# Reshaping a nanobody's interface with a bacterial toxin

The target, a toxin from Alphaproteobacteria: MKALLLTPKARSDIEGIWDYTVDNWGINQAEVYITAIQKALEGLADSSTISQSAESIRKNYRKTIVGSHTVFFKETNAAIEVVRILHHRMSLARL

The starting nanobody: QVQLVESGGGLVQPGGSLRLSCAASGFTSSHYTMNWVRQPPGKGLEWVSAINHDGSSTYYADSVEGRFTIIRDNDKKMVYLQMTSLKTEDTAVYYCARVPGGSPILALAFLDPEGQGTQVTVSS

Backbone model:
Amino acid sequence: MKALLLTPKARSDIEGIWDYTVDNWGINQAEVYITAIQKALEGLADSSTISQSAESIRKNYRKTIVGSHTVFFKETNAAIEVVRILHHRMSLARL
Amino acid sequence: QVQLVESGGGLVQPGGSLRLSCAASGFTSSHYTMNWVRQPPGKGLEWVSAINHDGSSTYYADSVEGRFTIIRDNDKKMVYLQMTSLKTEDTAVYYCARVPGGSPILALAFLDPEGQGTQVTVSS
Repeated sequence: MKALLLTPKARSDIEGIWDYTVDNWGINQAEVYITAIQKALEGLADSSTISQSAESIRKNYRKTIVGSHTVFFKETNAAIEVVRILHHRMSLARL
Repeated sequence: QVQLVESGGGLVQPGGSLRLSCAASGFTSSHYTMNWVRQPPGKGLEWVSAINHDGSSTYYADSVEGRFTIIRDNDKKMVYLQMTSLKTEDTAVYYCARVPGGSPILALAFLDPEGQGTQVTVSS
């Protein structure tokens, strides 16, 4: 099982998703959604979450989709480093 | 701006008690699970306790269960950690941290302590 690391921007992304979803859909729906994201991230660390190459976007990047968001991460033998969690309509320049 | 301000630490003898406080501002604290984490001297962060958004569920690390109690007051935007039967291994800087969602966070990667912390020293 690899270490799971979040960059400061990735932490800010998940907090923003939480705040937006609570404000627009209520805390119960937001809990379902954020839990799915958290479980997908934990699954990257134990290899249970399926991911794809994102080399076309940035060297050594991988991605996985959770709901309306894409998780961008880097993977080494020891760690999963989550770089961003972006809504699929956001500009990739935000990477 | 998000602020979490910890207070209430101090020097106590083994077997003593302290109550830590965390004042939250700059976000809707009643939407967040709140946590205590600690950093013992020369070590990394260690999760201590969590309380869900409305206080209906509390969670504790095995090392503190039965000795520590986490409490929140959403009207005052405060989180507390009541510590009793303190041991020298409880010596650490204590931080409060917010987590999105109502579920406890088990991985330190989701915790982001933002305050200066409060020092607890348990020594004879």

The site combines a helical surface, running from target R11 to E42, with target strand residues L4 and L6. Numbering is sequential along each chain, not by an antibody scheme, and residues not marked as the target's belong to the binder.

All structures and outcomes here are computed predictions about the interface, not measurements. Each variant is made from, and compared with, the best design so far, called the template.

## 1. R98K/F110Q

Does R98K/F110Q favour or disfavour binding?

Result: It is predicted to do neither, so the template stays. K98 keeps the salt bridge to target E15, while Q110 gives up the phenylalanine's packing against target L6, I14, Q38 and L41. The binder shifts and H31 gains hydrogen bonds to target D19 and D23, which may compensate.

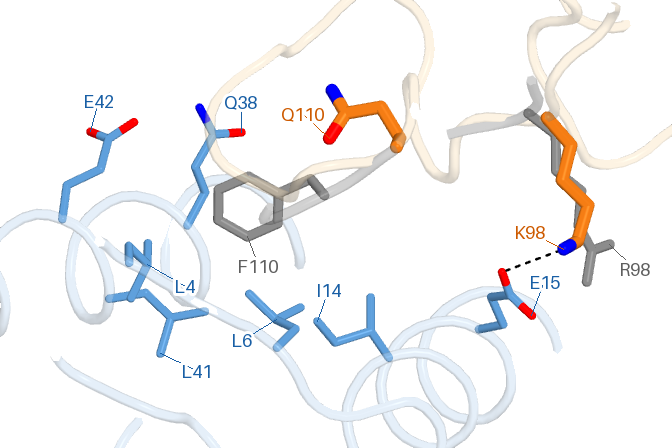
R98K/F110Q near target L6, I14 and E15, with old side chains gray, new ones orange and target residues blue. These views use one predicted model apiece and draw its polar contacts as dashes; the text follows the consensus of the predictions, so the two can differ.

## 2. A109Y/F110M

Is it true, as a colleague thinks, that A109Y/F110M binds more poorly than the template?

Result: No, predicted binding is stronger, and both replacements carry forward. Y109 lies against target L4 and L6, which alanine hardly reaches. M110 keeps target I14 but trades its other partners for target R11 and E15, and S103 gains a hydrogen bond to target Q38. Covering the leucines with a ring plausibly helps, though neither replacement is tested alone.

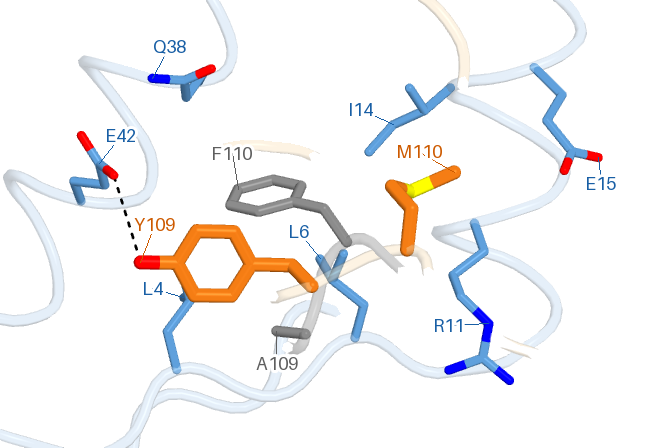
A109Y/F110M beside target L4, L6, R11, I14 and E15.

## 3. H31V/S103R

How does H31V/S103R affect affinity?

Result: Predicted affinity increases, and this becomes the template. V31 retains the backbone hydrogen bond to target W18 and extends its nonpolar contact from target V22 to I27. R103 loses serine's hydrogen bond to target Q38, and M110 stops packing against target R11 and E15. Either replacement could supply the gain.

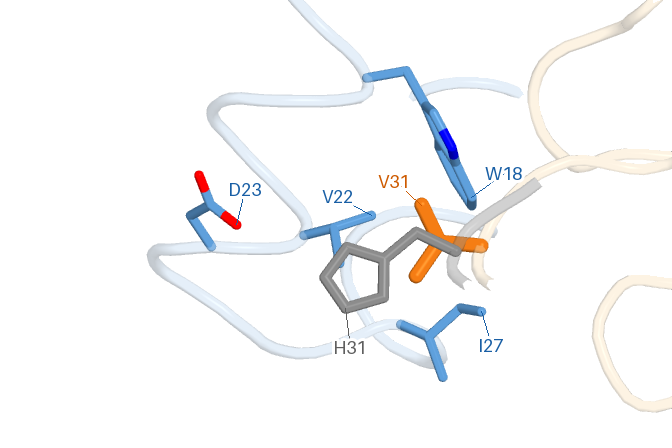
H31V beside target W18, V22 and I27.

## 4. V31L/G102L

Does V31L/G102L help or hinder binding?

Result: It hinders predicted binding and is dropped. L31 keeps valine's contacts, and L102 settles against target W18, I27 and E31, whereas glycine only skims the surface. H53 loses target I27, but packing grows elsewhere, so the contacts do not readily explain the decline.

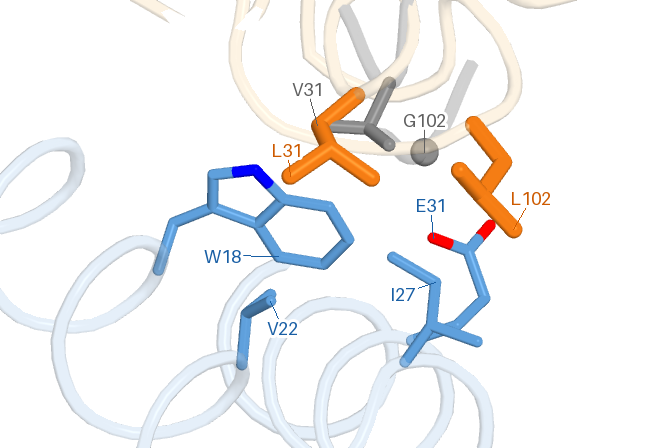
V31L/G102L near target W18, V22, I27 and E31, with the old binder laid onto the new pose.

## 5. A107S

A colleague expects A107S to weaken binding. Do you agree?

Result: The variant is predicted to bind more strongly and becomes the template. Serine adds a hydroxyl but, like alanine, only grazes target Q38. Its contacts leave the gain unexplained.

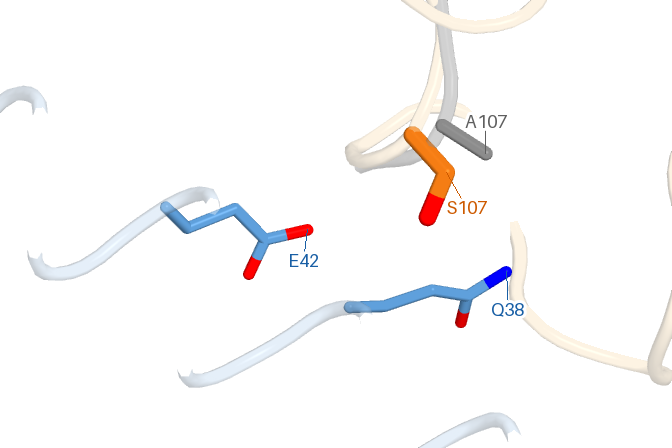
A107S near target Q38 and E42.

## 6. P100N/Y109L

What does P100N/Y109L do to affinity?

Result: Predicted affinity falls sharply, and the template stays. No reliable binding arrangement emerges. In the template, P100 rests on target W18, while Y109 covers target L4 and L6 and hydrogen-bonds to target E42. Losing proline's rigidity, tyrosine's reach or both may be responsible.

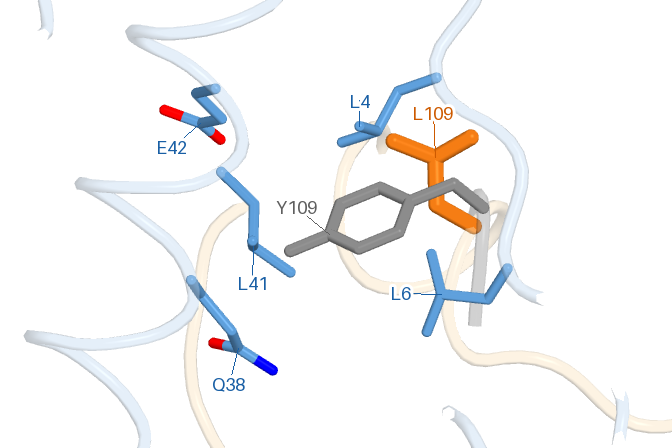
Y109L beside target L4, L6 and E42.

## 7. G101D/D112N

Is G101D/D112N favourable or unfavourable for binding?

Result: It is predicted to be strongly unfavourable and is discarded. Unlike glycine, D101 presses against target W18 and I27, but its charge lies near target E31, suggesting repulsion. N112 largely loses aspartate's contact with target R11. The salt bridge that R103 makes to target E42 in the current template also disappears.

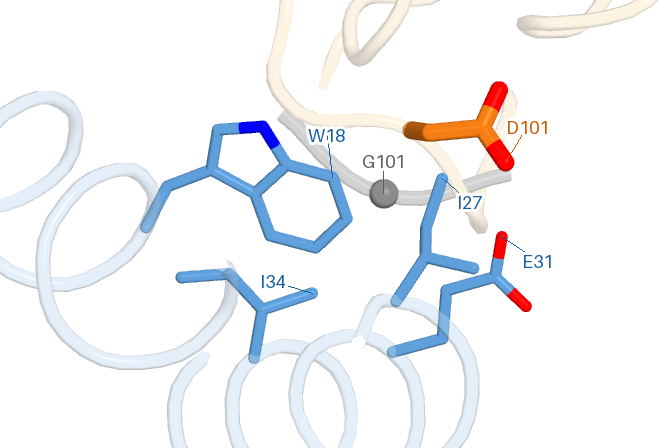
G101D among target W18, I27, E31 and I34.

## 8. R98S/S107T

Does R98S/S107T bind more poorly than the template, as a colleague suspects?

Result: Yes, predicted binding is far poorer, and neither replacement is kept. The variant cannot be placed with confidence. Serine cannot reproduce the R98 salt bridge to target E15, a likelier cause than altering S107, which only brushes target Q38, although the two effects are not separated.

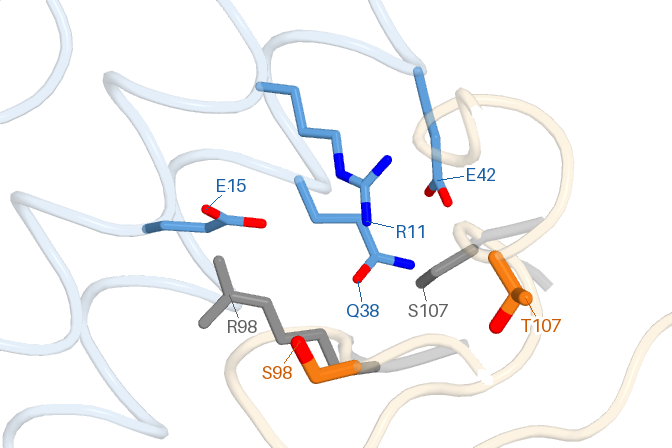
R98S/S107T near target R11, E15, Q38 and E42.

## 9. Y32S/L106Y

How does affinity respond to Y32S/L106Y?

Result: Computed affinity drops steeply, so the template stands. The bound position becomes uncertain. Serine probably cannot match the packing of Y32 against target W18 and D19, or its hydrogen bond to the latter. Enlarging L106, which scarcely meets target E42, may also contribute.

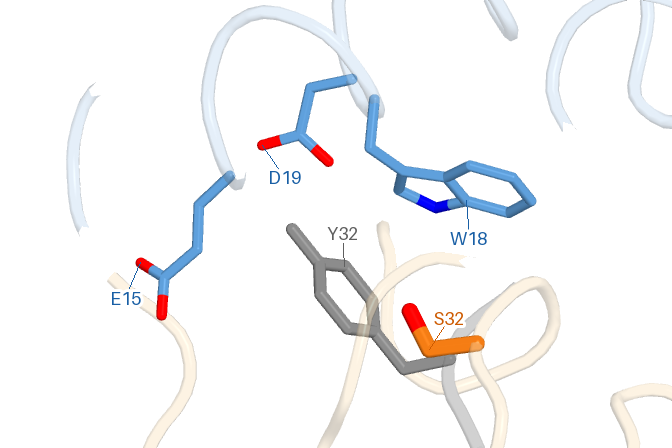
Y32S beside target E15, W18 and D19.

## 10. Y32F/Y109D

Does Y32F/Y109D favour or disfavour binding?

Result: It greatly disfavours predicted binding and is dropped. With no dependable pose, the explanation rests on the template. F32 lacks the hydroxyl for bonding to target D19, while D109 would put a negative charge beside target L4, L6 and E42. Either could be costly.

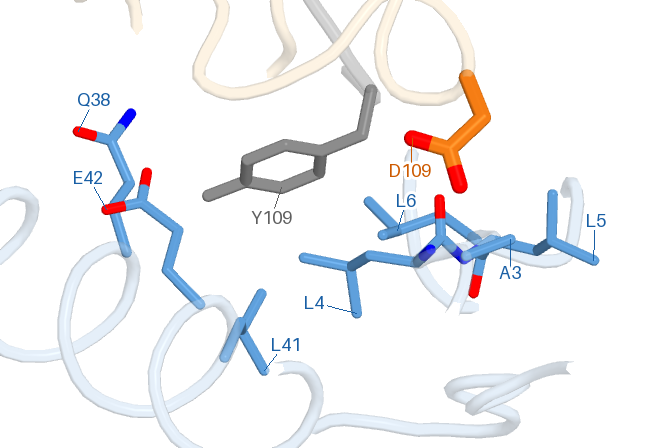
Y109D near target L4, L6 and E42, with the variant laid onto the template's pose.

## 11. R103L

Is a colleague right to expect poorer binding from R103L?

Result: Yes, modelled binding is weaker, and arginine stays. Leucine forfeits the salt bridge to target E42 and hardly reaches target Q38, while M110 loses its backbone hydrogen bond to target R11. This single replacement suggests that a long, positive side chain suits position 103.

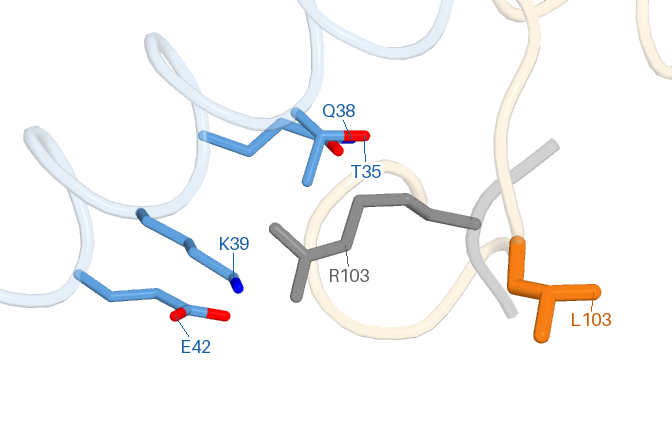
R103L near target Q38, K39 and E42.

## 12. R103S/Y109L

What is the effect of R103S/Y109L on affinity?

Result: Predicted affinity decreases, and the template is unchanged. S103 hydrogen-bonds to target Q38, and L109 still covers target L4 and L6. Both positions lose target E42, however, which the new contacts apparently do not offset.

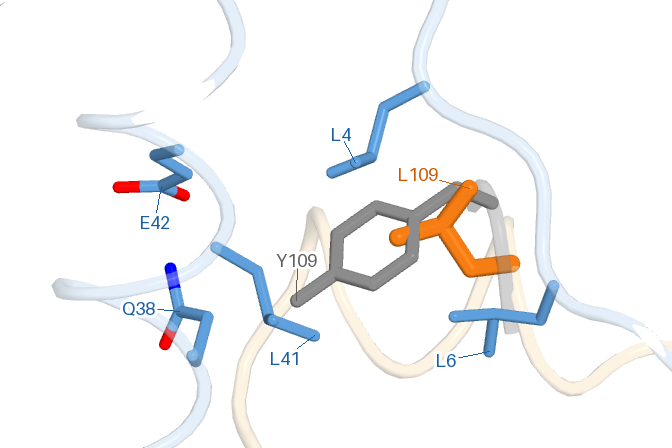
Y109L with target L4, L6, Q38 and E42.

## 13. P100F/D112I

Does P100F/D112I help or hinder binding?

Result: It severely hinders predicted binding and is discarded. F100 keeps proline's partner, target W18, and adds target I14, E15 and a backbone hydrogen bond to target Q38. I112 still meets target R11. These contacts do not account for the loss, though proline may matter for loop shape.

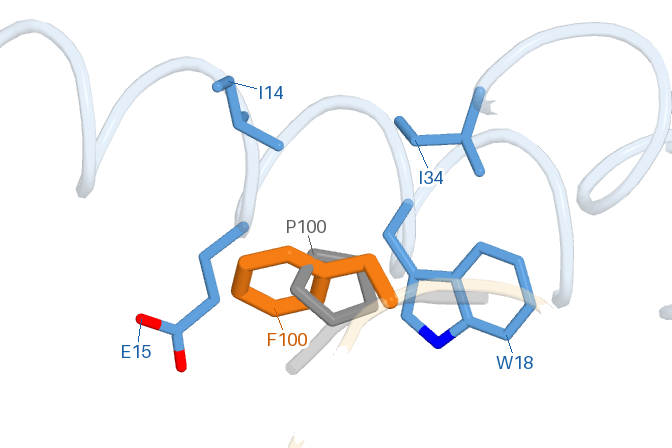
P100F among target I14, E15, W18 and I34.

## 14. G101T/M110P

Would you share a colleague's view that G101T/M110P weakens binding?

Result: Yes, expected binding is far weaker, and the template stays. No trustworthy pose is found. Proline lacks an amide hydrogen and might disrupt the backbone bond of M110 to target R11, along with its packing against target I14. Threonine may crowd the spot where G101 skims target W18, E31 and I34.

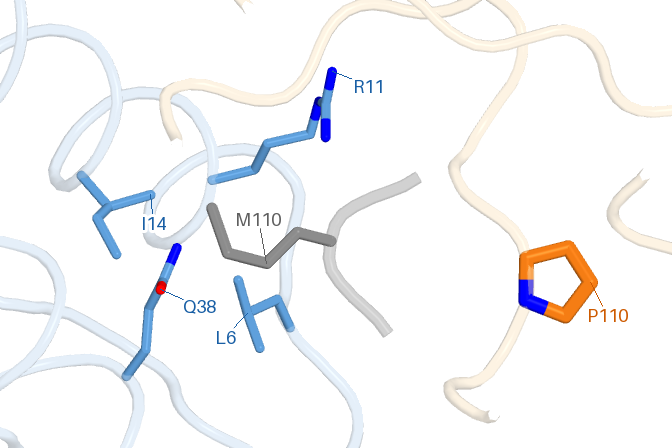
M110P near target R11 and I14, with the variant laid onto the template's pose.

## 15. G101S/Y109W

How does G101S/Y109W change affinity?

Result: Predicted affinity decreases greatly, and neither replacement is kept. S101 gains a hydrogen bond to target E31, and W109 adds target Q38 and L41 to tyrosine's contacts. However, R103 gives up its salt bridge to target E42 and meets target E31, so the added bulk may rearrange the loop unfavourably.

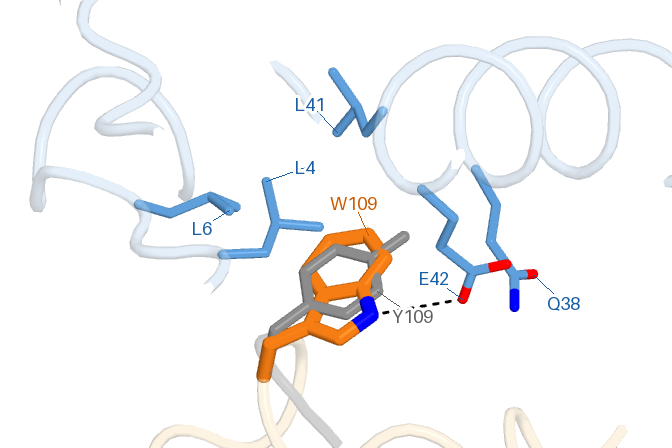
Y109W beside target L4, L6, Q38, L41 and E42.

## 16. M110Y

Does M110Y favour or disfavour binding?

Result: It disfavours predicted binding, so methionine stays. Y110 keeps target I14 and adds target L6, but loses the backbone hydrogen bond to target R11, which instead bonds to the backbone of binder D112. Flexible methionine may fit this template better than a rigid ring.

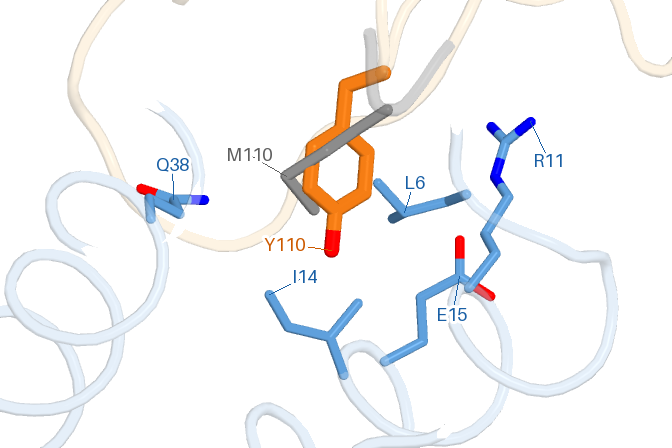
M110Y beside target L6, R11 and I14.

## The final design and what the target wants

The best design carries H31V/S103R/A107S/A109Y/F110M. It has a confidently modelled interface and is predicted to bind far better than the start.

Its sequence: QVQLVESGGGLVQPGGSLRLSCAASGFTSSVYTMNWVRQPPGKGLEWVSAINHDGSSTYYADSVEGRFTIIRDNDKKMVYLQMTSLKTEDTAVYYCARVPGGRPILSLYMLDPEGQGTQVTVSS

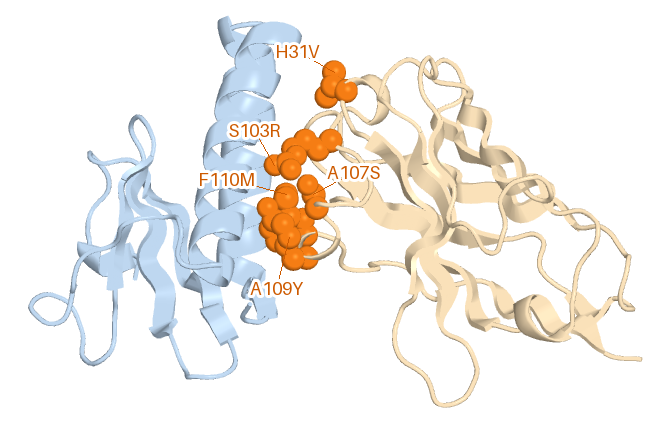
The final complex, with the target pale blue, the binder pale orange and side chains that differ from the start as orange spheres.

The predictions favour a binder that covers nonpolar patches and pairs with the acidic residues beside them. Compact V31, aromatic Y32 and rigid P100 surround target W18, with Y32 also bonding to target D19. Positive side chains at 98 and 103 pair with target E15 and E42. Tyrosine at 109 covers target L4 and L6 while bonding to target E42, and flexible M110 meets target I14 and, alongside D112, target R11. Serine is preferred to alanine at 107, for unclear reasons.

The predictions argue against leucine at 103 and tyrosine at 110. Variants that replace Y32, P100 or G101, or remove the charge at 98, all fare far worse, although each carries a second replacement. Extra contact alone is a poor guide, since several bulkier variants touch more target residues yet are predicted to bind less well.